# Fitting a minibinder to a methionine-rich face of FlgC

How do you grip a surface made largely of methionine? Its side chain is greasy and flexible, offering plenty to touch but little fixed shape. This site on FlgC, a bacterial flagellar basal-body rod protein, mixes methionines with polar and charged groups, so a binder has to cover the former while accommodating the latter.

The target sequence: MSLDRIFNIAGSALNAQTTRMNTTASNLANAGTVSGNEGEAFRAKRAMFKTILDQQTKSHEQGYAGGVRVEKITDDPAPIRKMSDPGNPMADKEGYVYLANVNEMTEMVEMMSASRSYQNNVEVVNTTRQMLMRTIDIIKT

The starting design, a 67-residue minibinder: MLSLAEVFFEMTIIYEENKDKPPEIFEKKMLKLAKENGVKESITKRVIRIFKKLYKKYRKEKKKENQ

Predicted complex (target, then binder):
């Protein structure tokens, strides 16, 4: 495996994990929001990823897909729940508020996973960059 | 000033570094970090509460290992 390939794979994974972290942070920030109708309720966002195919790697590399990219950000299909809270200024005329479909523990677990993957990919990118910088320094001398 | 995601990322590091200490340690550090970076107090308290739930699960699992 060449250094350029490792750098590109780790770089694409780093971008993917950053997107996961941003999406999960937004979901957590909005987890406690309520609205006066179902259509305005916050829906959890999900990043969908696609493997980038690398036709140059025809060997036994099931894990060597050339990296990943964010395909799209979609809404979680889980149903919006309502809660009786007639004292809430946001409640509808029947006394209901509509809850975000965010599961806080699931989002935190996703945050921890994305953070770990990000740290791992940063280490790979930094190591690859250091190898490249040493090669450039040798050429200059 | 860190973004919201960057603050939460740093909170995961604070948690991992301090999860074997009393939870007040990581709570105090997370509150300071969030305040310094302008994260709403309501969001910060909610996220810390979730870290405290993780902490309780971690401690329960660790007690099983010590038995």
């Amino acid at each position: 495996m060449s250094l350029d390939r490792i750098f590109n794979i780790a770089g694409s994974a780093l971008n993917a994990q950053t997107t996961r972290m941003n999406t999960t942070a937004s979901n957590l920030a909005n987890a406690g929001t309520v609205s006066g109708n179902e259509g305005e309720a916050f829906r959890a966002k999900r990043a969908m990823f696609k493997t980038i195919l690398d036709q140059q790697t025809k060997s036994h590399e099931q894990g060597y897909a050339g990296g990943v990219r964010v395909e799209k950000i979609t809404d979680d299909p889980a149903p919006i729940r309502k809660m009786s809270d007639p004292g809430n200024p946001m409640a509808d005329k029947e006394g209901y508020v509509y809850l975000a479909n965010v599961n806080e523990m699931t989002e935190m677990v996703e945050m921890m996973s994305a953070s770990r993957s990000y740290q791992n990919n940063v280490e790979v990118v930094n190591t690859t960059r250091q190898m490249l910088m040493r090669t450039i320094d040798i050429i200059k001398t | 000033m860190l973004s919201l995601a960057e603050v939460f990322f740093e909170m995961t590091i604070i948690y991992e570094e301090n999860k074997d200490k009393p939870p007040e340690i990581f709570e105090k550090k997370m509150l300071k970090l969030a305040k310094e970076n302008g994260v709403k107090e309501s969001i910060t308290k909610r996220v810390i509460r979730i870290f405290k739930k993780l902490y309780k699960k971690y401690r329960k699992e660790k007690k099983k290992e010590n038995q």

The binder meets the site with its first and third helices. Each trial mutates the best design so far and is compared with it. All structures and changes in binding here are computed, not measured.

## Trial 1: p.Thr12Ala

The binder's Thr12, in helix 1, touches target Met112 and Ser115 and hydrogen-bonds to the serine. Shortening it to alanine is predicted to destabilize the complex severely, and no reliable binding arrangement emerges. Alanine lacks both the hydroxyl and the branching methyl, either of which may matter here.

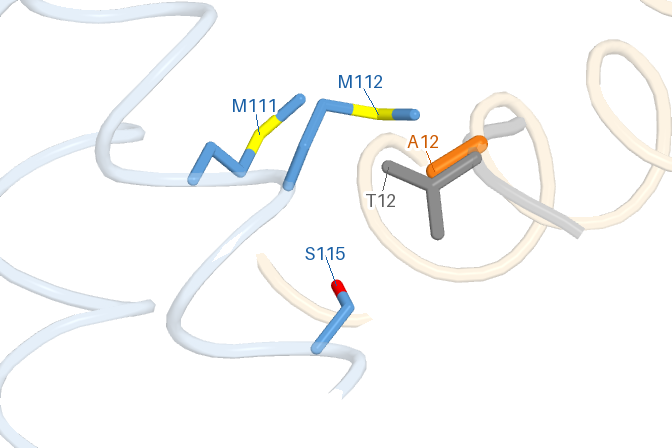
The p.Thr12Ala site beside target Met111, Met112 and Ser115, with the old side chain gray, the new one orange and target residues blue. Only one of the repeated predictions is pictured each time, with dashes for its possible hydrogen bonds; a bond that most other predictions lack is treated as absent in the text.

## Trial 2: p.Arg49Met and p.Leu54Ala

In binder helix 3, Arg49 has no consistent partner, while Leu54 rests against target Met105 and Met108. This pair is expected to hurt badly, and the binder's placement becomes uncertain. Lost hydrophobic bulk at position 54 is a plausible cause, though the mutations are not tested separately.

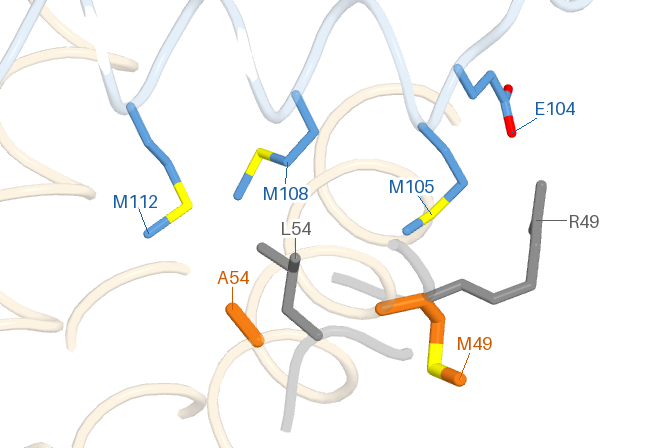
The mutations p.Arg49Met and p.Leu54Ala, with target Glu104, Met105, Met108 and Met112.

## Trial 3: p.Arg46Gln and p.Lys53Met

The binder's Arg46 hydrogen-bonds to the backbone of target Leu28 and Ala29, touches Gly32 and forms a salt bridge with Glu104. Binder Lys53 lies against target Met105. The variant is predicted to bind more weakly, with no dependable docked structure. Glutamine lacks arginine's reach and charge, which may explain the loss, but the change at 53 could contribute.

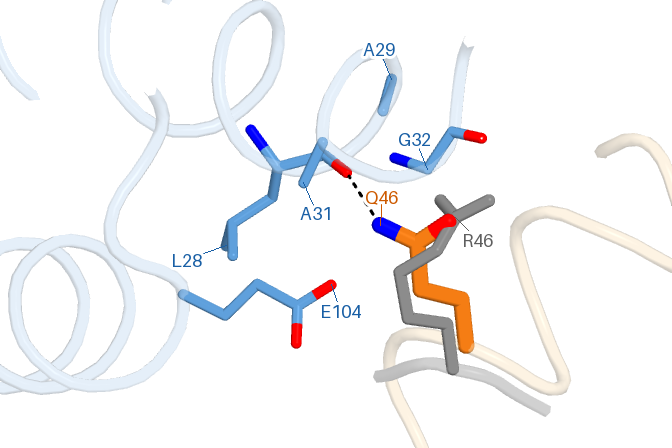
The p.Arg46Gln site among target Leu28, Ala29, Ala31, Gly32 and Glu104.

## Trial 4: p.Phe9His

Phe9, in binder helix 1, sits among target Met21, Ser115, Tyr118 and Gln119. Histidine here is predicted to stabilize the complex greatly, and it is carried forward.

The smaller ring gives up Tyr118, keeps the other neighbors and adds a hydrogen bond to Ser115. Elsewhere, binder Ala5 gains contact with target Met21, and binder Glu16 loses target Met112. This partly polar patch probably prefers a ring that can hydrogen-bond to one that is purely greasy.

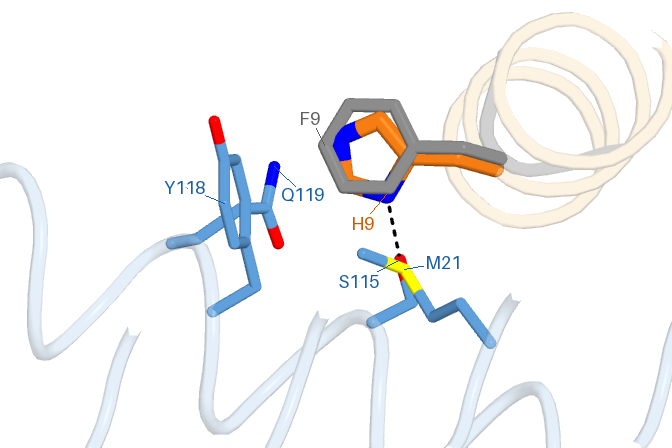
The p.Phe9His site, with target Met21, Ser115, Tyr118 and Gln119.

## Trial 5: p.Leu54Gln

In the best design so far, binder Leu54 touches target Met105 and Met112. Glutamine is predicted to be strongly deleterious. It only grazes those methionines, suggesting that a polar amide is a poor substitute for leucine's hydrocarbon on this greasy patch.

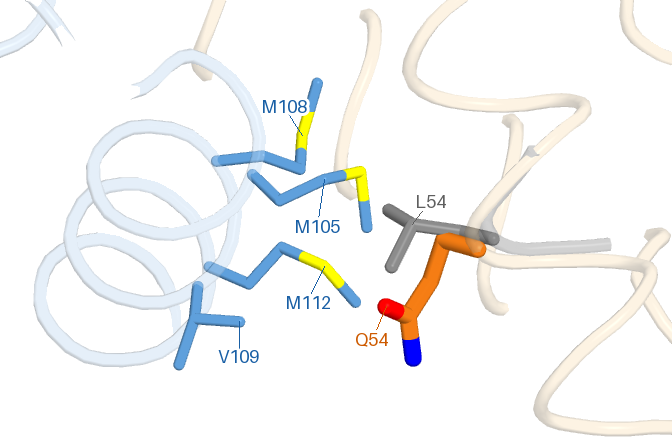
The p.Leu54Gln site, with target Met105, Met108, Val109 and Met112.

## Trial 6: p.Leu4Asp and p.Phe8Arg

The binder's Leu4 touches target Ala25, and its Phe8 covers target Ala25, Leu28 and Met111. Much weaker binding is predicted for this pair, and the model cannot settle on a placement. Both mutations bring charge to nonpolar surface, where shedding water would probably go unrewarded.

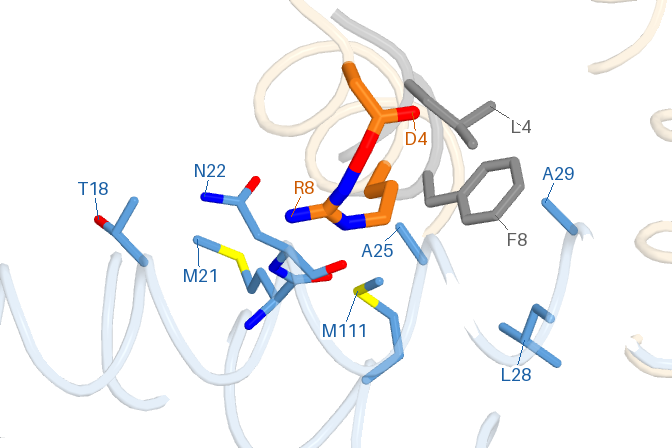
The p.Leu4Asp and p.Phe8Arg variant overlaid on the earlier design's pose, near target Met21, Asn22, Ala25, Leu28 and Met111.

## Trial 7: p.Arg49Lys and p.Leu54Met

Binder Arg49 now forms a salt bridge with target Glu104, while binder Leu54 meets target Met105 and Met112. The combination is predicted to be about neutral and is not kept.

Lys49 finds no lasting partner, but Met54 adds target Met108 to leucine's contacts, and binder Glu16 regains target Met112. Methionine seems a reasonable hydrophobic stand-in, although a gain there could be masking the lost salt bridge.

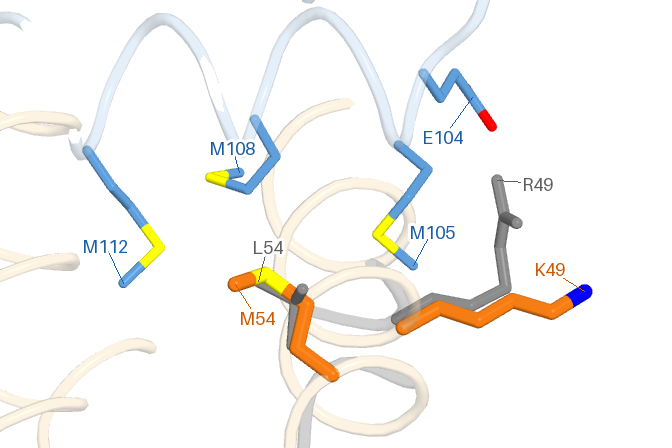
The mutations p.Arg49Lys and p.Leu54Met, with target Glu104, Met105, Met108 and Met112.

## Trial 8: p.Phe8Tyr and p.Leu54Phe

Binder Phe8 lies over target Ala25, Leu28 and Met111, and binder Leu54 against target Met105 and Met112. Enlarging both is expected to hurt considerably, leaving the complex without a trustworthy structure. Tyrosine brings a hydroxyl to a nonpolar patch, and phenylalanine may be too broad and rigid for position 54. Either could be responsible.

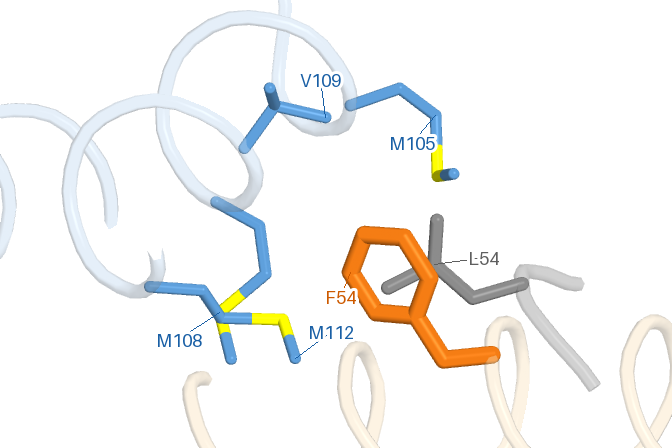
The p.Leu54Phe site, with target Met105, Met108, Val109 and Met112.

## Trial 9: p.Thr12Asn and p.Ile13Leu

At this stage binder Thr12 touches target Met112 and Ser115, and binder Ile13 touches target Gln119. The two mutations are predicted to destabilize the complex substantially.

Asn12 keeps threonine's neighbors and even hydrogen-bonds to Ser115, while Leu13 loses steady contact with the target. The contacts do not fully explain so large a drop. Threonine's compact, branched shape may matter beyond its hydrogen bonding.

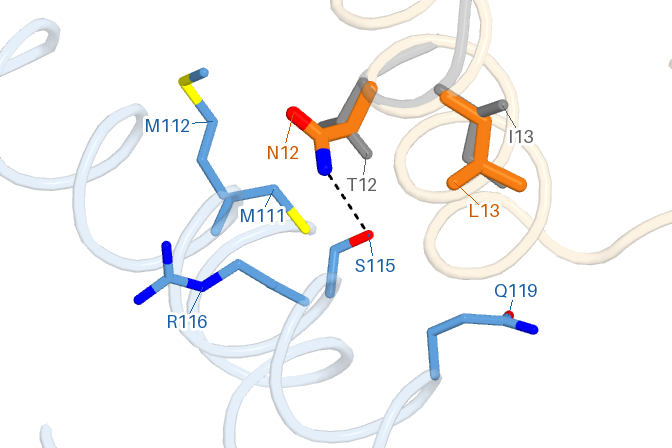
The mutations p.Thr12Asn and p.Ile13Leu, with target Met111, Met112, Ser115, Arg116 and Gln119.

## Trial 10: p.Ala5Ile

Ala5, early in binder helix 1, nestles against target Met21 and Asn22. With isoleucine, the design is predicted to bind far more weakly, and its position on the target is unresolved. A bulky, wholly nonpolar side chain may fit poorly so close to the asparagine's amide.

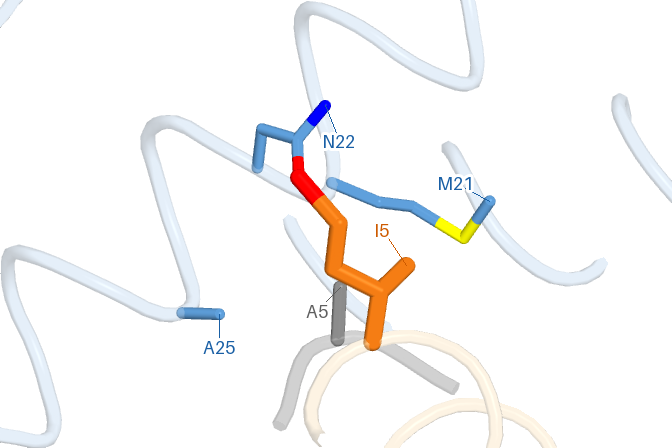
The p.Ala5Ile site beside target Met21, Asn22 and Ala25.

## Trial 11: p.Phe51Pro

Phe51, within binder helix 3, leans on target Met108. The prediction for proline is highly deleterious. Pro51 still touches Met108, so the likelier problem is the backbone: proline lacks the amide hydrogen that a helix uses and tends to kink it.

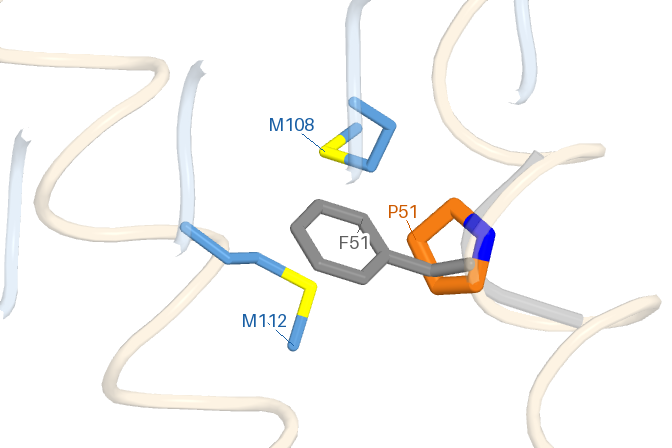
The p.Phe51Pro site, with target Met108 and Met112.

## Trial 12: p.Ala5Leu and p.Thr12Tyr

Binder Ala5 adjoins target Met21 and Asn22, and binder Thr12 adjoins target Met112 and Ser115. This pair is expected to hurt a great deal, and no convincing complex forms in the model. Larger side chains at two close-fitting positions may hold helix 1 off the surface, though their separate effects are unknown.

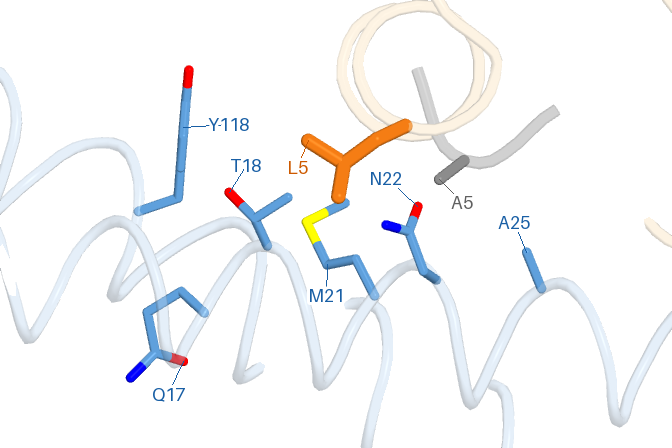
The p.Ala5Leu site, with target Gln17, Thr18, Met21, Asn22, Ala25 and Tyr118.

## Trial 13: p.Ala5Phe and p.Ile13Asn

Here the binder's Ala5 contacts target Met21 and Asn22, and its Ile13 contacts target Gln119. A large destabilization of the complex is predicted.

Phe5 keeps alanine's neighbors and reaches target Thr18, while Asn13 has no stable partner. Binder His9 trades packing against Gln119 for a hydrogen bond to it, and binder Arg46 loses its salt bridge to target Glu104. The ring may be accommodated only by shifting the binder, though losing Ile13 could also be costly.

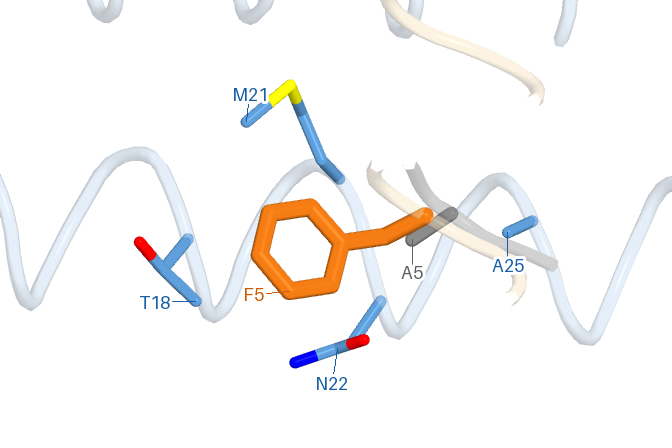
The p.Ala5Phe site, with target Thr18, Met21, Asn22 and Ala25.

## Trial 14: p.Leu4Asp and p.Phe51Gln

Binder Leu4 rests on target Ala25, and binder Phe51 on target Met108. Together the mutations are predicted to be very deleterious. Asp4 makes no sustained contact, while Gln51 stays against Met108. Both swap hydrophobic side chains for polar ones, which probably weakens the burial of greasy surface even where contact survives.

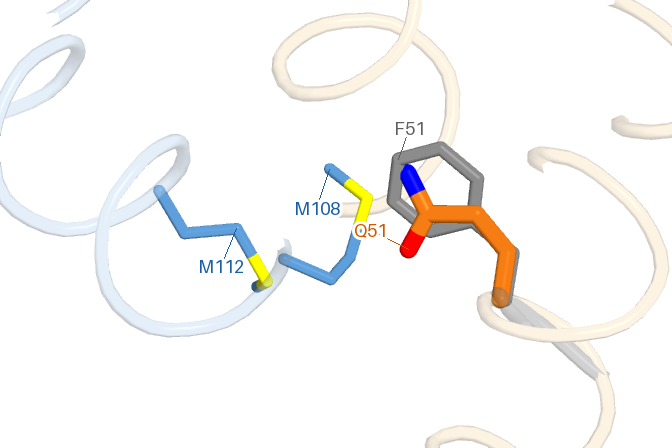
The p.Phe51Gln site, with target Met108 and Met112.

## Trial 15: p.Ala5Thr and p.Phe8Ile

The binder's Ala5 meets target Met21 and Asn22, and one turn along, its Phe8 meets target Ala25, Leu28 and Met111. This variant is predicted to bind more tightly, and both mutations are carried forward.

Thr5 keeps alanine's contacts, adds Ala25 and hydrogen-bonds to Asn22. Ile8 retains Ala25 and Met111 but gives up Leu28. Binder Glu16 regains target Met112, and binder Lys53 forms a salt bridge with target Glu104. Meanwhile, binder Leu4 leaves Ala25, and binder Arg46 loses its hydrogen bond to Leu28 and its packing against Glu104.

Threonine may succeed where larger hydrophobic residues struggled because it is small and offers the asparagine a hydroxyl. The slimmer Ile8 may also make room, so neither mutation gets sole credit.

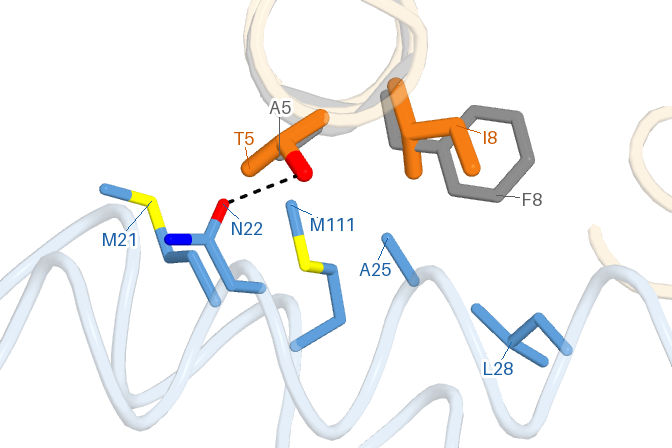
The mutations p.Ala5Thr and p.Phe8Ile, with target Met21, Asn22, Ala25, Leu28 and Met111.

## Trial 16: p.Ile50Leu and p.Phe51Leu

In binder helix 3, Ile50 touches target Glu104 and Met108, and Phe51 touches Met108. Leucine at both positions is expected to help, and the pair is kept.

Both retain the old contacts, while Leu50 adds target Met105 and Leu51 adds target Met112. Binder Arg46 recovers its hydrogen bond to the Leu28 backbone, loses the one to Ala29, and again lies against Glu104, forming a salt bridge as binder Lys53 gives up its own. Leucine suits helices and may mesh better with the methionines, though the individual contributions are unresolved.

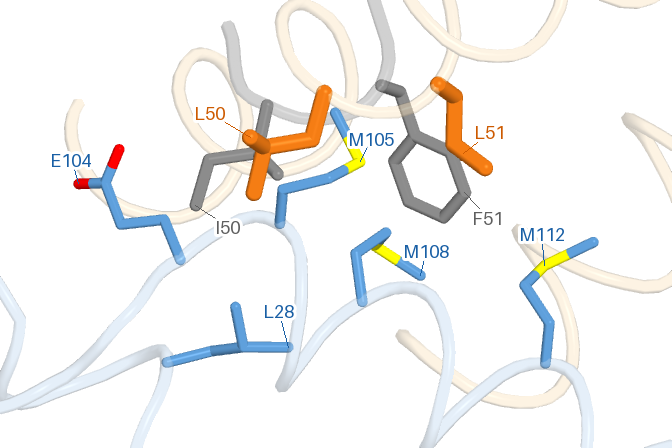
The mutations p.Ile50Leu and p.Phe51Leu, with target Leu28, Glu104, Met105, Met108 and Met112.

## The resulting design

The best design overall carries p.Ala5Thr, p.Phe8Ile, p.Phe9His, p.Ile50Leu and p.Phe51Leu. It is predicted to bind far more tightly than the starting design, and its interface is modelled with confidence.

Its sequence: MLSLTEVIHEMTIIYEENKDKPPEIFEKKMLKLAKENGVKESITKRVIRLLKKLYKKYRKEKKKENQ

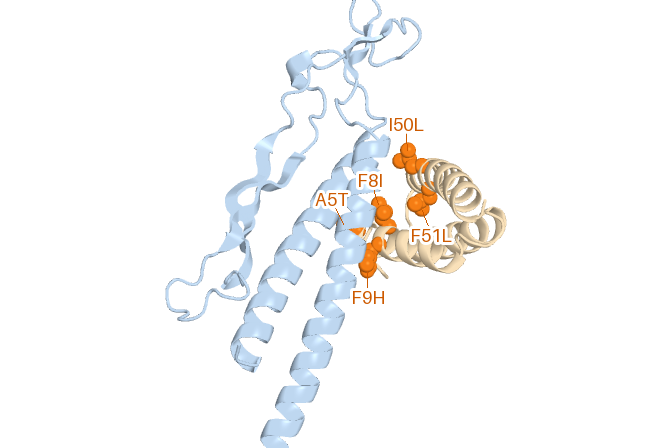
The whole final complex, with the target pale blue, the binder pale orange and side chains that differ from the start as orange spheres.

## What this target wants

On binder helix 1, the predictions favor compact side chains with well-placed polar groups: Thr5 hydrogen-bonding to target Asn22, His9 to target Ser115 and Gln119, and Thr12 to Ser115. Histidine at 9 is the only gain traced to a single mutation. Position 8 appears to need a hydrophobic residue such as isoleucine over target Ala25 and Met111.

On helix 3, they favor leucines at 50, 51 and 54 against target Met105, Met108 and Met112, with methionine apparently tolerated at 54. Beside these, binder Arg46 and Arg49 pair with target Glu104, and Arg46 also reaches the target backbone at Leu28.

The predictions argue against bulky hydrophobic residues at 5, alanine at 12, proline at 51 and glutamine at 54. With less certainty, because the mutations came in pairs, they also disfavor charge at 4 or 8, a polar residue at 51, alanine or phenylalanine at 54, and replacing Ile13 or Arg46.